# Reshaping a minibinder against RsmD

The target is 16S rRNA (guanine(966)-N(2))-methyltransferase RsmD from Bacillales.

Target sequence: MRVISGDCKGIPLRAVPGTNTRPTTDKVKESMFNIIGPYFDGGFVVDLFAGSGSLGIEALSRGMDHGYFVDRDRKAVQTIQQNLEKCRLLERATILPLDAKKAVERLAEIEEKIDLLFVDPPYKELRFYTLVEKLDELALLSERTTVVCEHDKGNTLPLTFGNFRCTRTEIYGQIALSFYHHEEN

Starting minibinder: MSLSKEEARELVSRFMLEDSREAARRLAEGLRDNGLSEVVYNILILAANGELKDDPDDTYAMWTEFQRFLQ

A model of the two together, with the target as the first chain:
């Protein structure tokens, strides 16, 4: 896999060794970013189950100011570090070597709102996606926030998480990307 | 015997990516006199003995101290 576009375009990214995690294909990643970007004029991205860091790194390459990369797995944490170094993005990234629930609590200590949130858990259990509602309750999301949830196409996610509503779902084989935006105007 | 930053970086990579018990032992011994906390030292010794379980609190503690040394 590689960075598809932006300042880090073409840089190959390492996969997390020895995992059973399904990597997001370059084609799915390109389609995702065409919907949410294709480029950003700053902002903060959170990759809540970062894995190799591919999604968060792509967002930084395309113009996000800072990225928070959350993963509890030791191999993922080191892989994220190495990929960020390779892209020269270490100064624009914070690695949170925590499970997602604890990371949400740590993020509540930051006075910045999330502009882009990726939720792609290794196990597609509903309890991980409801962390979006928790982030909203903690006032970490705003009217500008885009939430992207990757899930199995047969596992329909709730229409809403807090003040966020699913506005679009895209299917790629057996996976779905569901996009959530603030429903209040 | 103390570790250079380059040696420590290599051992951290082997430990974090490959679960190398030898790398864990060398980090424990080599960083002990370089400000490694007793908590992280004990975690690394458990890892060297094959007794470390996957606990995010341990990962957080080790990661934080490794980054502090490697800077």
């Amino acid at each position: 896999m590689r960075v598809i576009s932006g300042d880090c375009k073409g840089i190959p990214l390492r996969a997390v060794p020895g995992t059973n995690t399904r990597p997001t294909t370059d084609k799915v990643k390109e389609s995702m970013f065409n919907i949410i970007g294709p480029y950003f004029d700053g902002g903060f991205v959170v990759d809540l189950f970062a894995g190799s860091g591919s999604l968060g790194i792509e967002a930084l390459s395309r113009g996000m100011d800072h990225g928070y990369f959350v993963d509890r797995d030791r191999k993922a944490v080191q892989t994220i570090q190495q990929n960020l170094e390779k892209c020269r993005l270490l100064e624009r990234a914070t690695i949170l070597p925590l499970d997602a629930k604890k990371a949400v609590e740590r993020l509540a200590e930051i006075e910045e709102k999330i502009d882009l949130l990726f939720v792609d858990p290794p196990y597609k259990e509903l309890r991980f996606y409801t962390l979006v509602e928790k982030l909203d309750e903690l006032a970490l999301l705003s009217e500008r926030t885009t939430v992207v949830c990757e899930h199995d196409k047969g596992n329909t996610l709730p229409l809403t998480f807090g003040n966020f509503r699913c506005t679009r779902t895209e299917i790629y084989g057996q996976i779905a990307l569901s996009f959530y935006h603030h429903e209040e105007n | 015997m103390s570790l250079s930053k380059e040696e420590a970086r290599e051992l951290v990579s082997r430990f974090m990516l490959e679960d190398s018990r030898e790398a864990a032992r060398r980090l424990a011994e080599g960083l002990r006199d370089n400000g490694l906390s007793e908590v992280v030292y004990n975690i690394l010794i458990l890892a060297a003995n094959g007794e470390l379980k996957d606990d995010p609190d341990d990962t957080y503690a080790m990661w934080t101290e490794f980054q502090r040394f490697l800077q």

Every structure and outcome here is a computer prediction, and none is a laboratory measurement.

## 1. What does L17W do?

Binder residue L17, in helix 1, rests against the target's P17, K75 and Q78. With tryptophan there, predicted binding is sharply reduced. The mutant cannot be placed reliably on the target, perhaps because the double ring is too large for the space leucine fills.

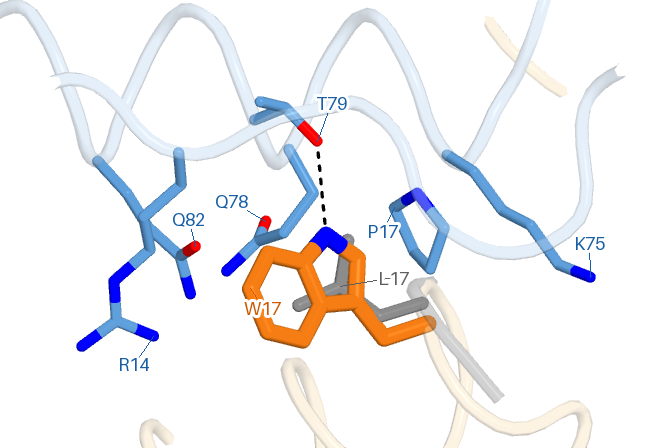
L17W near target P17, K75 and Q78, with the old side chain gray, the new one orange and target residues blue. The close-ups each come from a single predicted structure, whose polar contacts are dashed; the description keeps to bonds found in a majority of the models.

## 2. How does L17Q/P56L fare?

This mutant makes the same leucine polar and replaces P56, a helix 4 proline lying against the target's R72. Predicted binding is reduced. There is no trustworthy pose to inspect, and either the loss of leucine's greasy surface or the loss of proline's rigidity could be responsible.

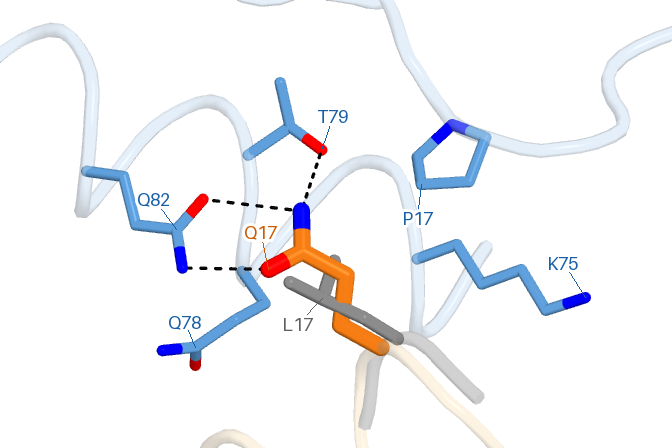
L17Q beside target P17, K75 and Q78.

## 3. What comes of N34R/V39E/F69L?

These binder residues sit in helices 2, 3 and 4, respectively, and none touches the target consistently. Predicted binding is improved, and the mutant becomes the working design, the base for further mutations.

The new side chains make no lasting target contacts either, and the binder's W63 loses touch with target Q78. The contacts do not explain the gain, and no single mutation can be credited.

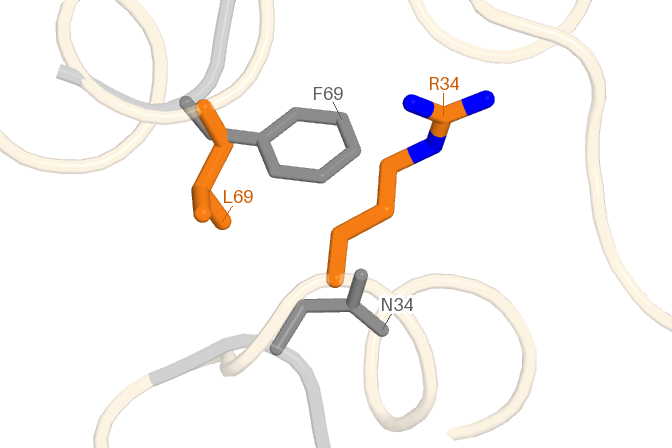
N34R and F69L, with no target residue near enough to draw.

## 4. What happens with W63Y?

The binder's W63, in helix 4, covers a hydrophobic patch formed by target V77, I95 and P97. Tyrosine improves predicted binding and joins the working design. Its ring covers the same residues, and it adds a hydrogen bond to target Q81. A ring with a polar tip may suit a greasy patch with a polar rim.

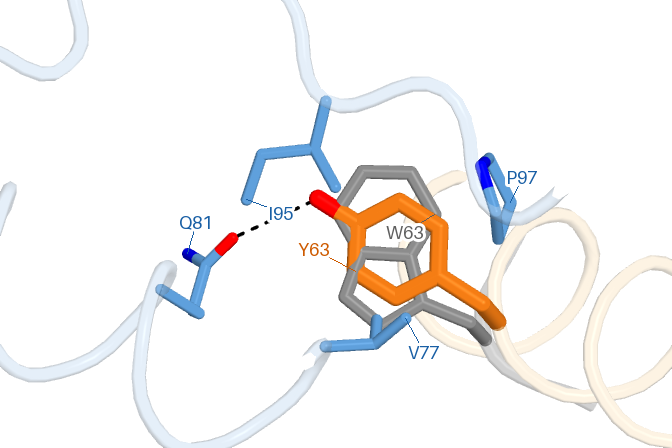
W63Y among target V77, Q81, I95 and P97.

## 5. Where does M16D/P56W/Y63L lead?

In helix 1, M16 lies against target R74 and Q78, while P56 meets target R72 and Y63 covers the hydrophobic patch. Predicted binding is greatly reduced, and no dependable pose emerges. Aspartate may be too short, tryptophan too bulky or leucine a poor substitute for a ring, but these effects cannot be separated.

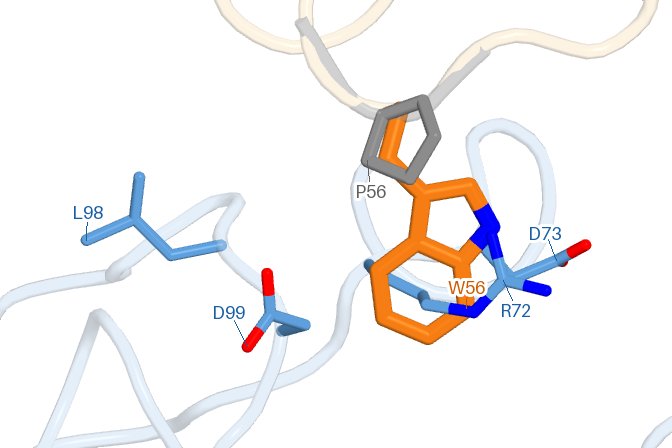
P56W laid onto the earlier design's pose, near target R72, D73, L98 and D99.

## 6. What is the effect of S20D/L46A?

Neither S20, in a binder loop, nor L46, in helix 3, keeps up a contact with the target. The pair improves predicted binding, so both mutations are kept.

The new residues also stay off the interface, but contacts shift around the target's R74. It gains a backbone hydrogen bond from binder M16, packing from L52 and a salt bridge from D54, while losing its packing with F15. The mutations may act indirectly, letting the binder settle differently around this arginine.

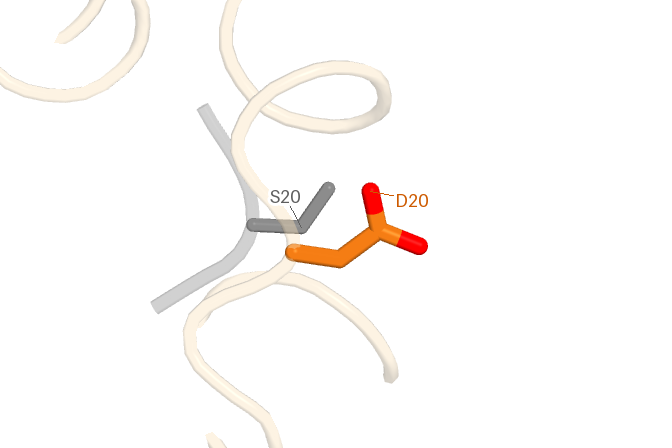
S20D, with no target residue close enough to show.

## 7. How does V12K play out?

The binder's V12, in helix 1, only grazes target Q78. Lysine reduces predicted binding by a wide margin and leaves the binder's placement uncertain. A long, positive side chain may be unwelcome near a surface rich in arginine and lysine, or valine may matter to the binder's own fold.

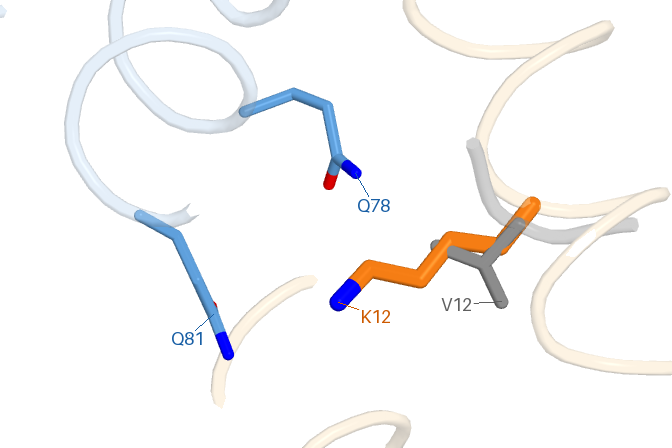
V12K near target Q78 and Q81.

## 8. What does V12Y do?

The same valine at the edge of target Q78 now becomes an uncharged aromatic residue. Predicted binding is again strongly reduced. Y12 does lean on Q78, but binder L52 loses contact with target R74. Since both replacements are larger than valine, limited room is a likelier shared explanation than charge.

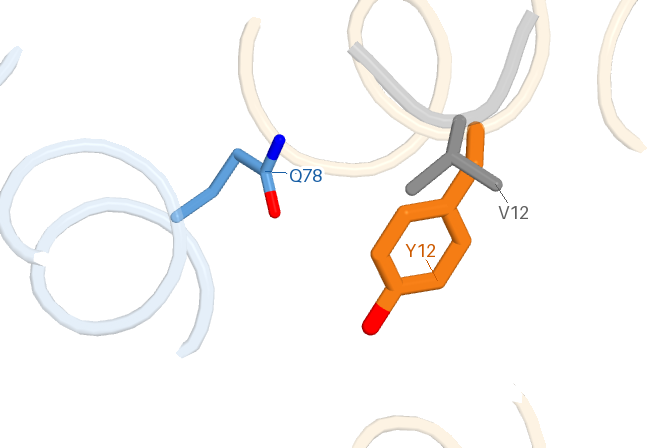
V12Y beside target Q78.

## 9. What follows from M16H?

The binder's M16 lies along target R74 and Q78, and its backbone hydrogen-bonds to R74. With histidine, predicted binding is improved, and H16 enters the working design.

Histidine keeps those contacts and adds a side-chain hydrogen bond to R74. Elsewhere, binder T59 gains a hydrogen bond to the backbone of target R72. A neutral histidine's ring nitrogen is a good acceptor for arginine, which plausibly explains the gain.

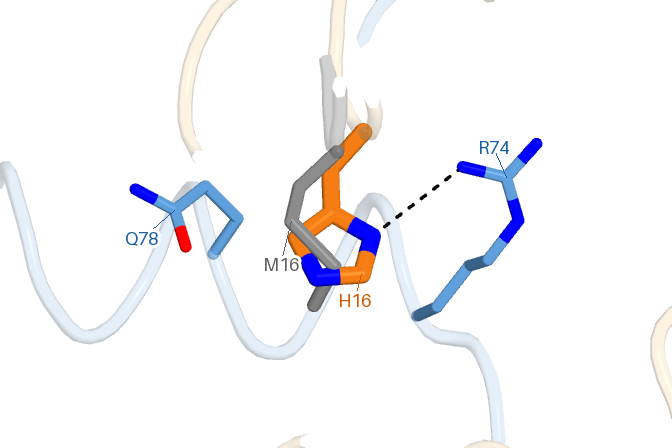
M16H next to target R74 and Q78.

## 10. How does Y63D fare?

The binder's Y63 still covers target V77, I95 and P97, though its hydrogen bond to Q81 is no longer present. Aspartate brings a large reduction in predicted binding, with no reliable pose. A short, charged side chain probably cannot cover this patch, and burying it would mean stripping away tightly held water.

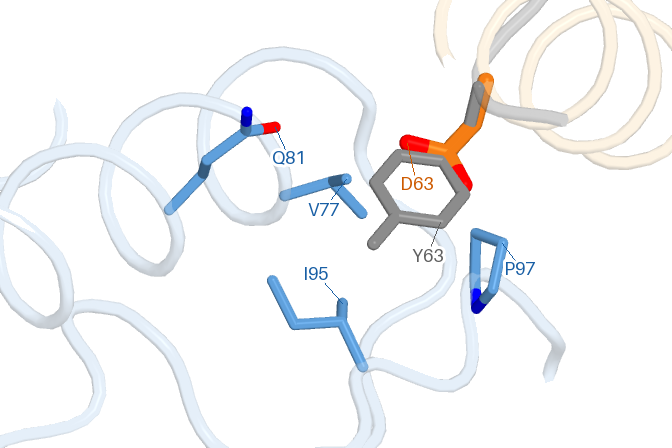
Y63D with target V77, Q81, I95 and P97.

## 11. What happens with S13V?

In helix 1, S13 hydrogen-bonds to the target's Q82. Predicted binding is essentially unchanged, and the working design keeps serine. Valine rests against Q82 without the hydrogen bond, suggesting that the bond is worth little or that packing makes up for it.

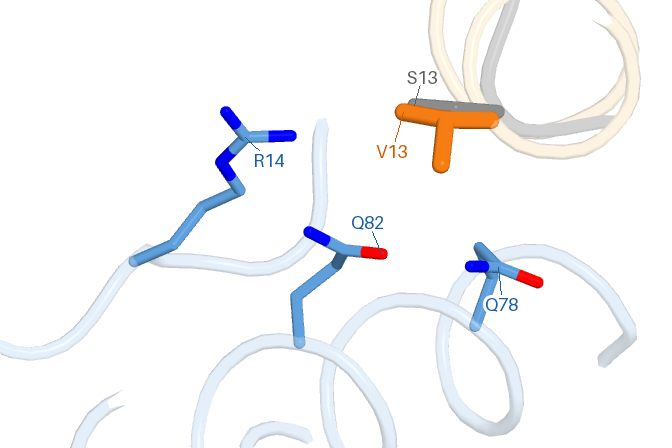
S13V near target R14, Q78 and Q82.

## 12. What comes of H16Y?

The binder's H16 touches target R74 and Q78, bonding to R74 through both backbone and side chain. Tyrosine leaves predicted binding much reduced.

Y16 still touches both residues but makes neither hydrogen bond. Target R74 also loses L52's packing and a hydrogen bond from the backbone of binder F15, and T59 lets go of the target's R72 backbone. The larger ring may push the surrounding contacts out of alignment.

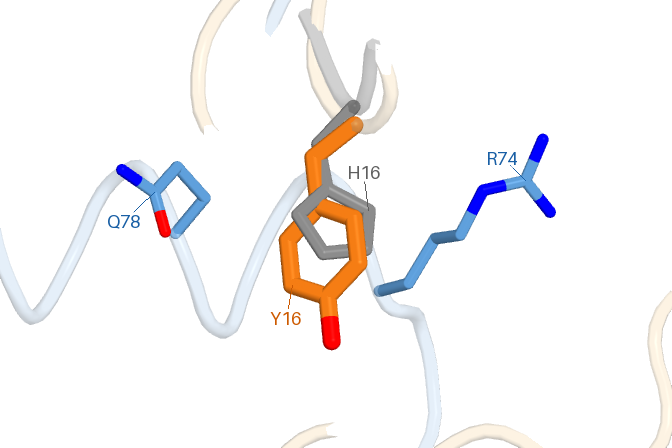
H16Y beside target R74 and Q78.

## 13. Where does P56Q/Y60A/Q67L lead?

All three positions lie in binder helix 4: P56 meets target R72, Y60 rests on target P97 and L98, and Q67 brushes target Q81. Predicted binding is severely reduced, and the complex has no convincing arrangement. Removing both the proline and an aromatic ring may unseat the helix, though each mutation's share is unknown.

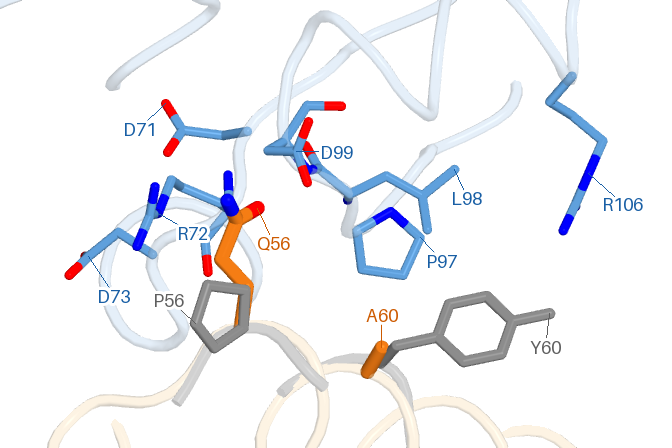
P56Q and Y60A laid onto the earlier design's pose, near target R72, P97 and L98.

## 14. What is the effect of P56Y/T59E?

The binder's P56 sits against target R72, while T59 bonds to that arginine's backbone and touches target R74. Together the mutations reduce predicted binding steeply, leaving no credible pose.

Glutamate might seem a natural partner for arginines, but both new side chains are larger and may crowd a close fit. Every mutant replacing P56 loses ground, although none changes it alone.

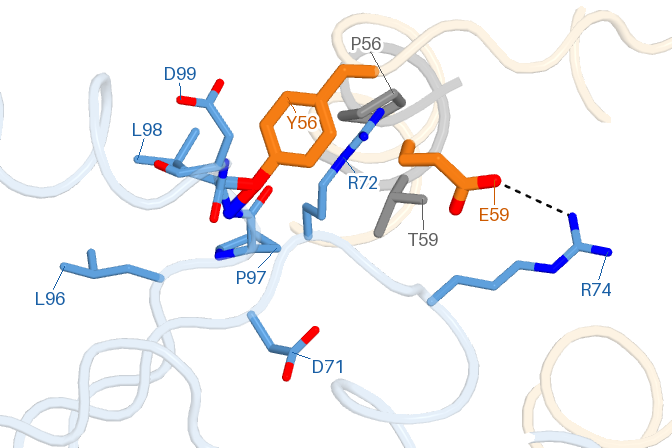
P56Y and T59E near target R72, R74, P97 and L98.

## 15. How does H16F play out?

Phenylalanine replaces the binder histidine that hydrogen-bonds to target R74 and touches Q78. Predicted binding is heavily reduced.

As with tyrosine, packing survives but both hydrogen bonds go, along with the F15 backbone bond, the L52 contact and the T59 bond. Renewed packing between binder F15 and target R74 does not compensate. Tyrosine's hydroxyl is therefore an unlikely culprit: the site seems to prefer histidine's smaller ring and acceptor nitrogen.

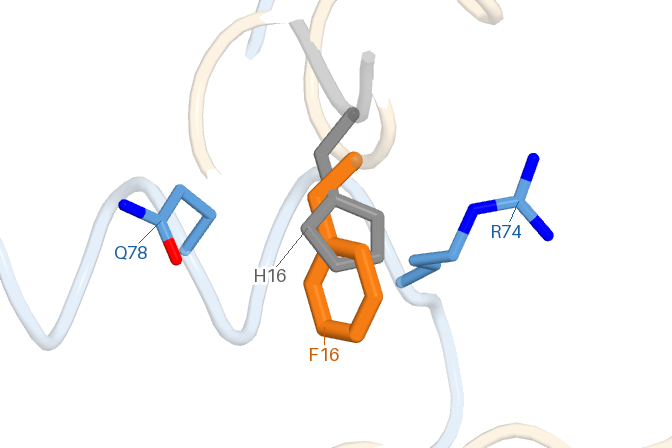
H16F beside target R74 and Q78.

## 16. What does Y60A do on its own?

The binder's Y60 lays its ring across target P97 and L98. Trimming it to alanine reduces predicted binding. A60 only skims P97, and binder T59 loses its bond to the backbone of target R72. The ring probably both covers hydrophobic surface and steadies helix 4.

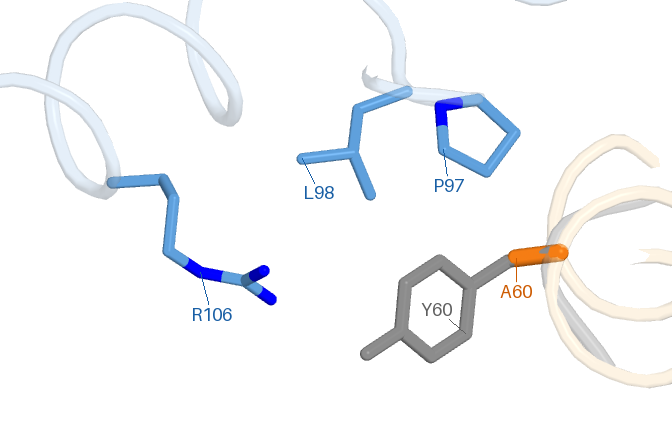
Y60A near target P97, L98 and R106.

## What does RsmD want from a binder?

The best design is mutant 9, which carries M16H/S20D/N34R/V39E/L46A/W63Y/F69L. Its predicted binding is greatly improved over the start, and its interface is modelled with confidence.

Final sequence: MSLSKEEARELVSRFHLEDDREAARRLAEGLRDRGLSEEVYNILIAAANGELKDDPDDTYAMYTEFQRLLQ

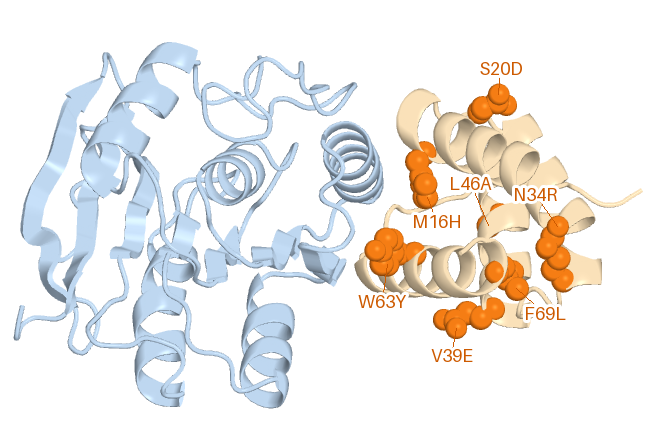
The whole final complex, with the target pale blue, the binder pale orange and side chains that differ from the start as orange spheres.

The predictions favor a binder that surrounds the target's R74. Histidine is the best residue tried at binder position 16, supported by the F15 backbone, L52 and T59. Acidic binder residues match the nearby positive charges, although none is tested by mutation: D19 pairs with target R74 and K75, D54 with R74, and D57 with K102.

They also favor aromatic cover for the target's V77, I95, P97 and L98, supplied by tyrosines at binder positions 60 and 63. Leucine is preferred at 17 and compact valine at 12, while 13 accepts serine or valine. P56 and T59 look worth keeping, though that evidence comes only from combined mutations.

The predictions disfavor large side chains at 12, tryptophan at 17, phenylalanine or tyrosine at 16, alanine at 60 and aspartate at 63. They also reward some changes away from the interface, so the binder's non-contacting positions deserve attention too.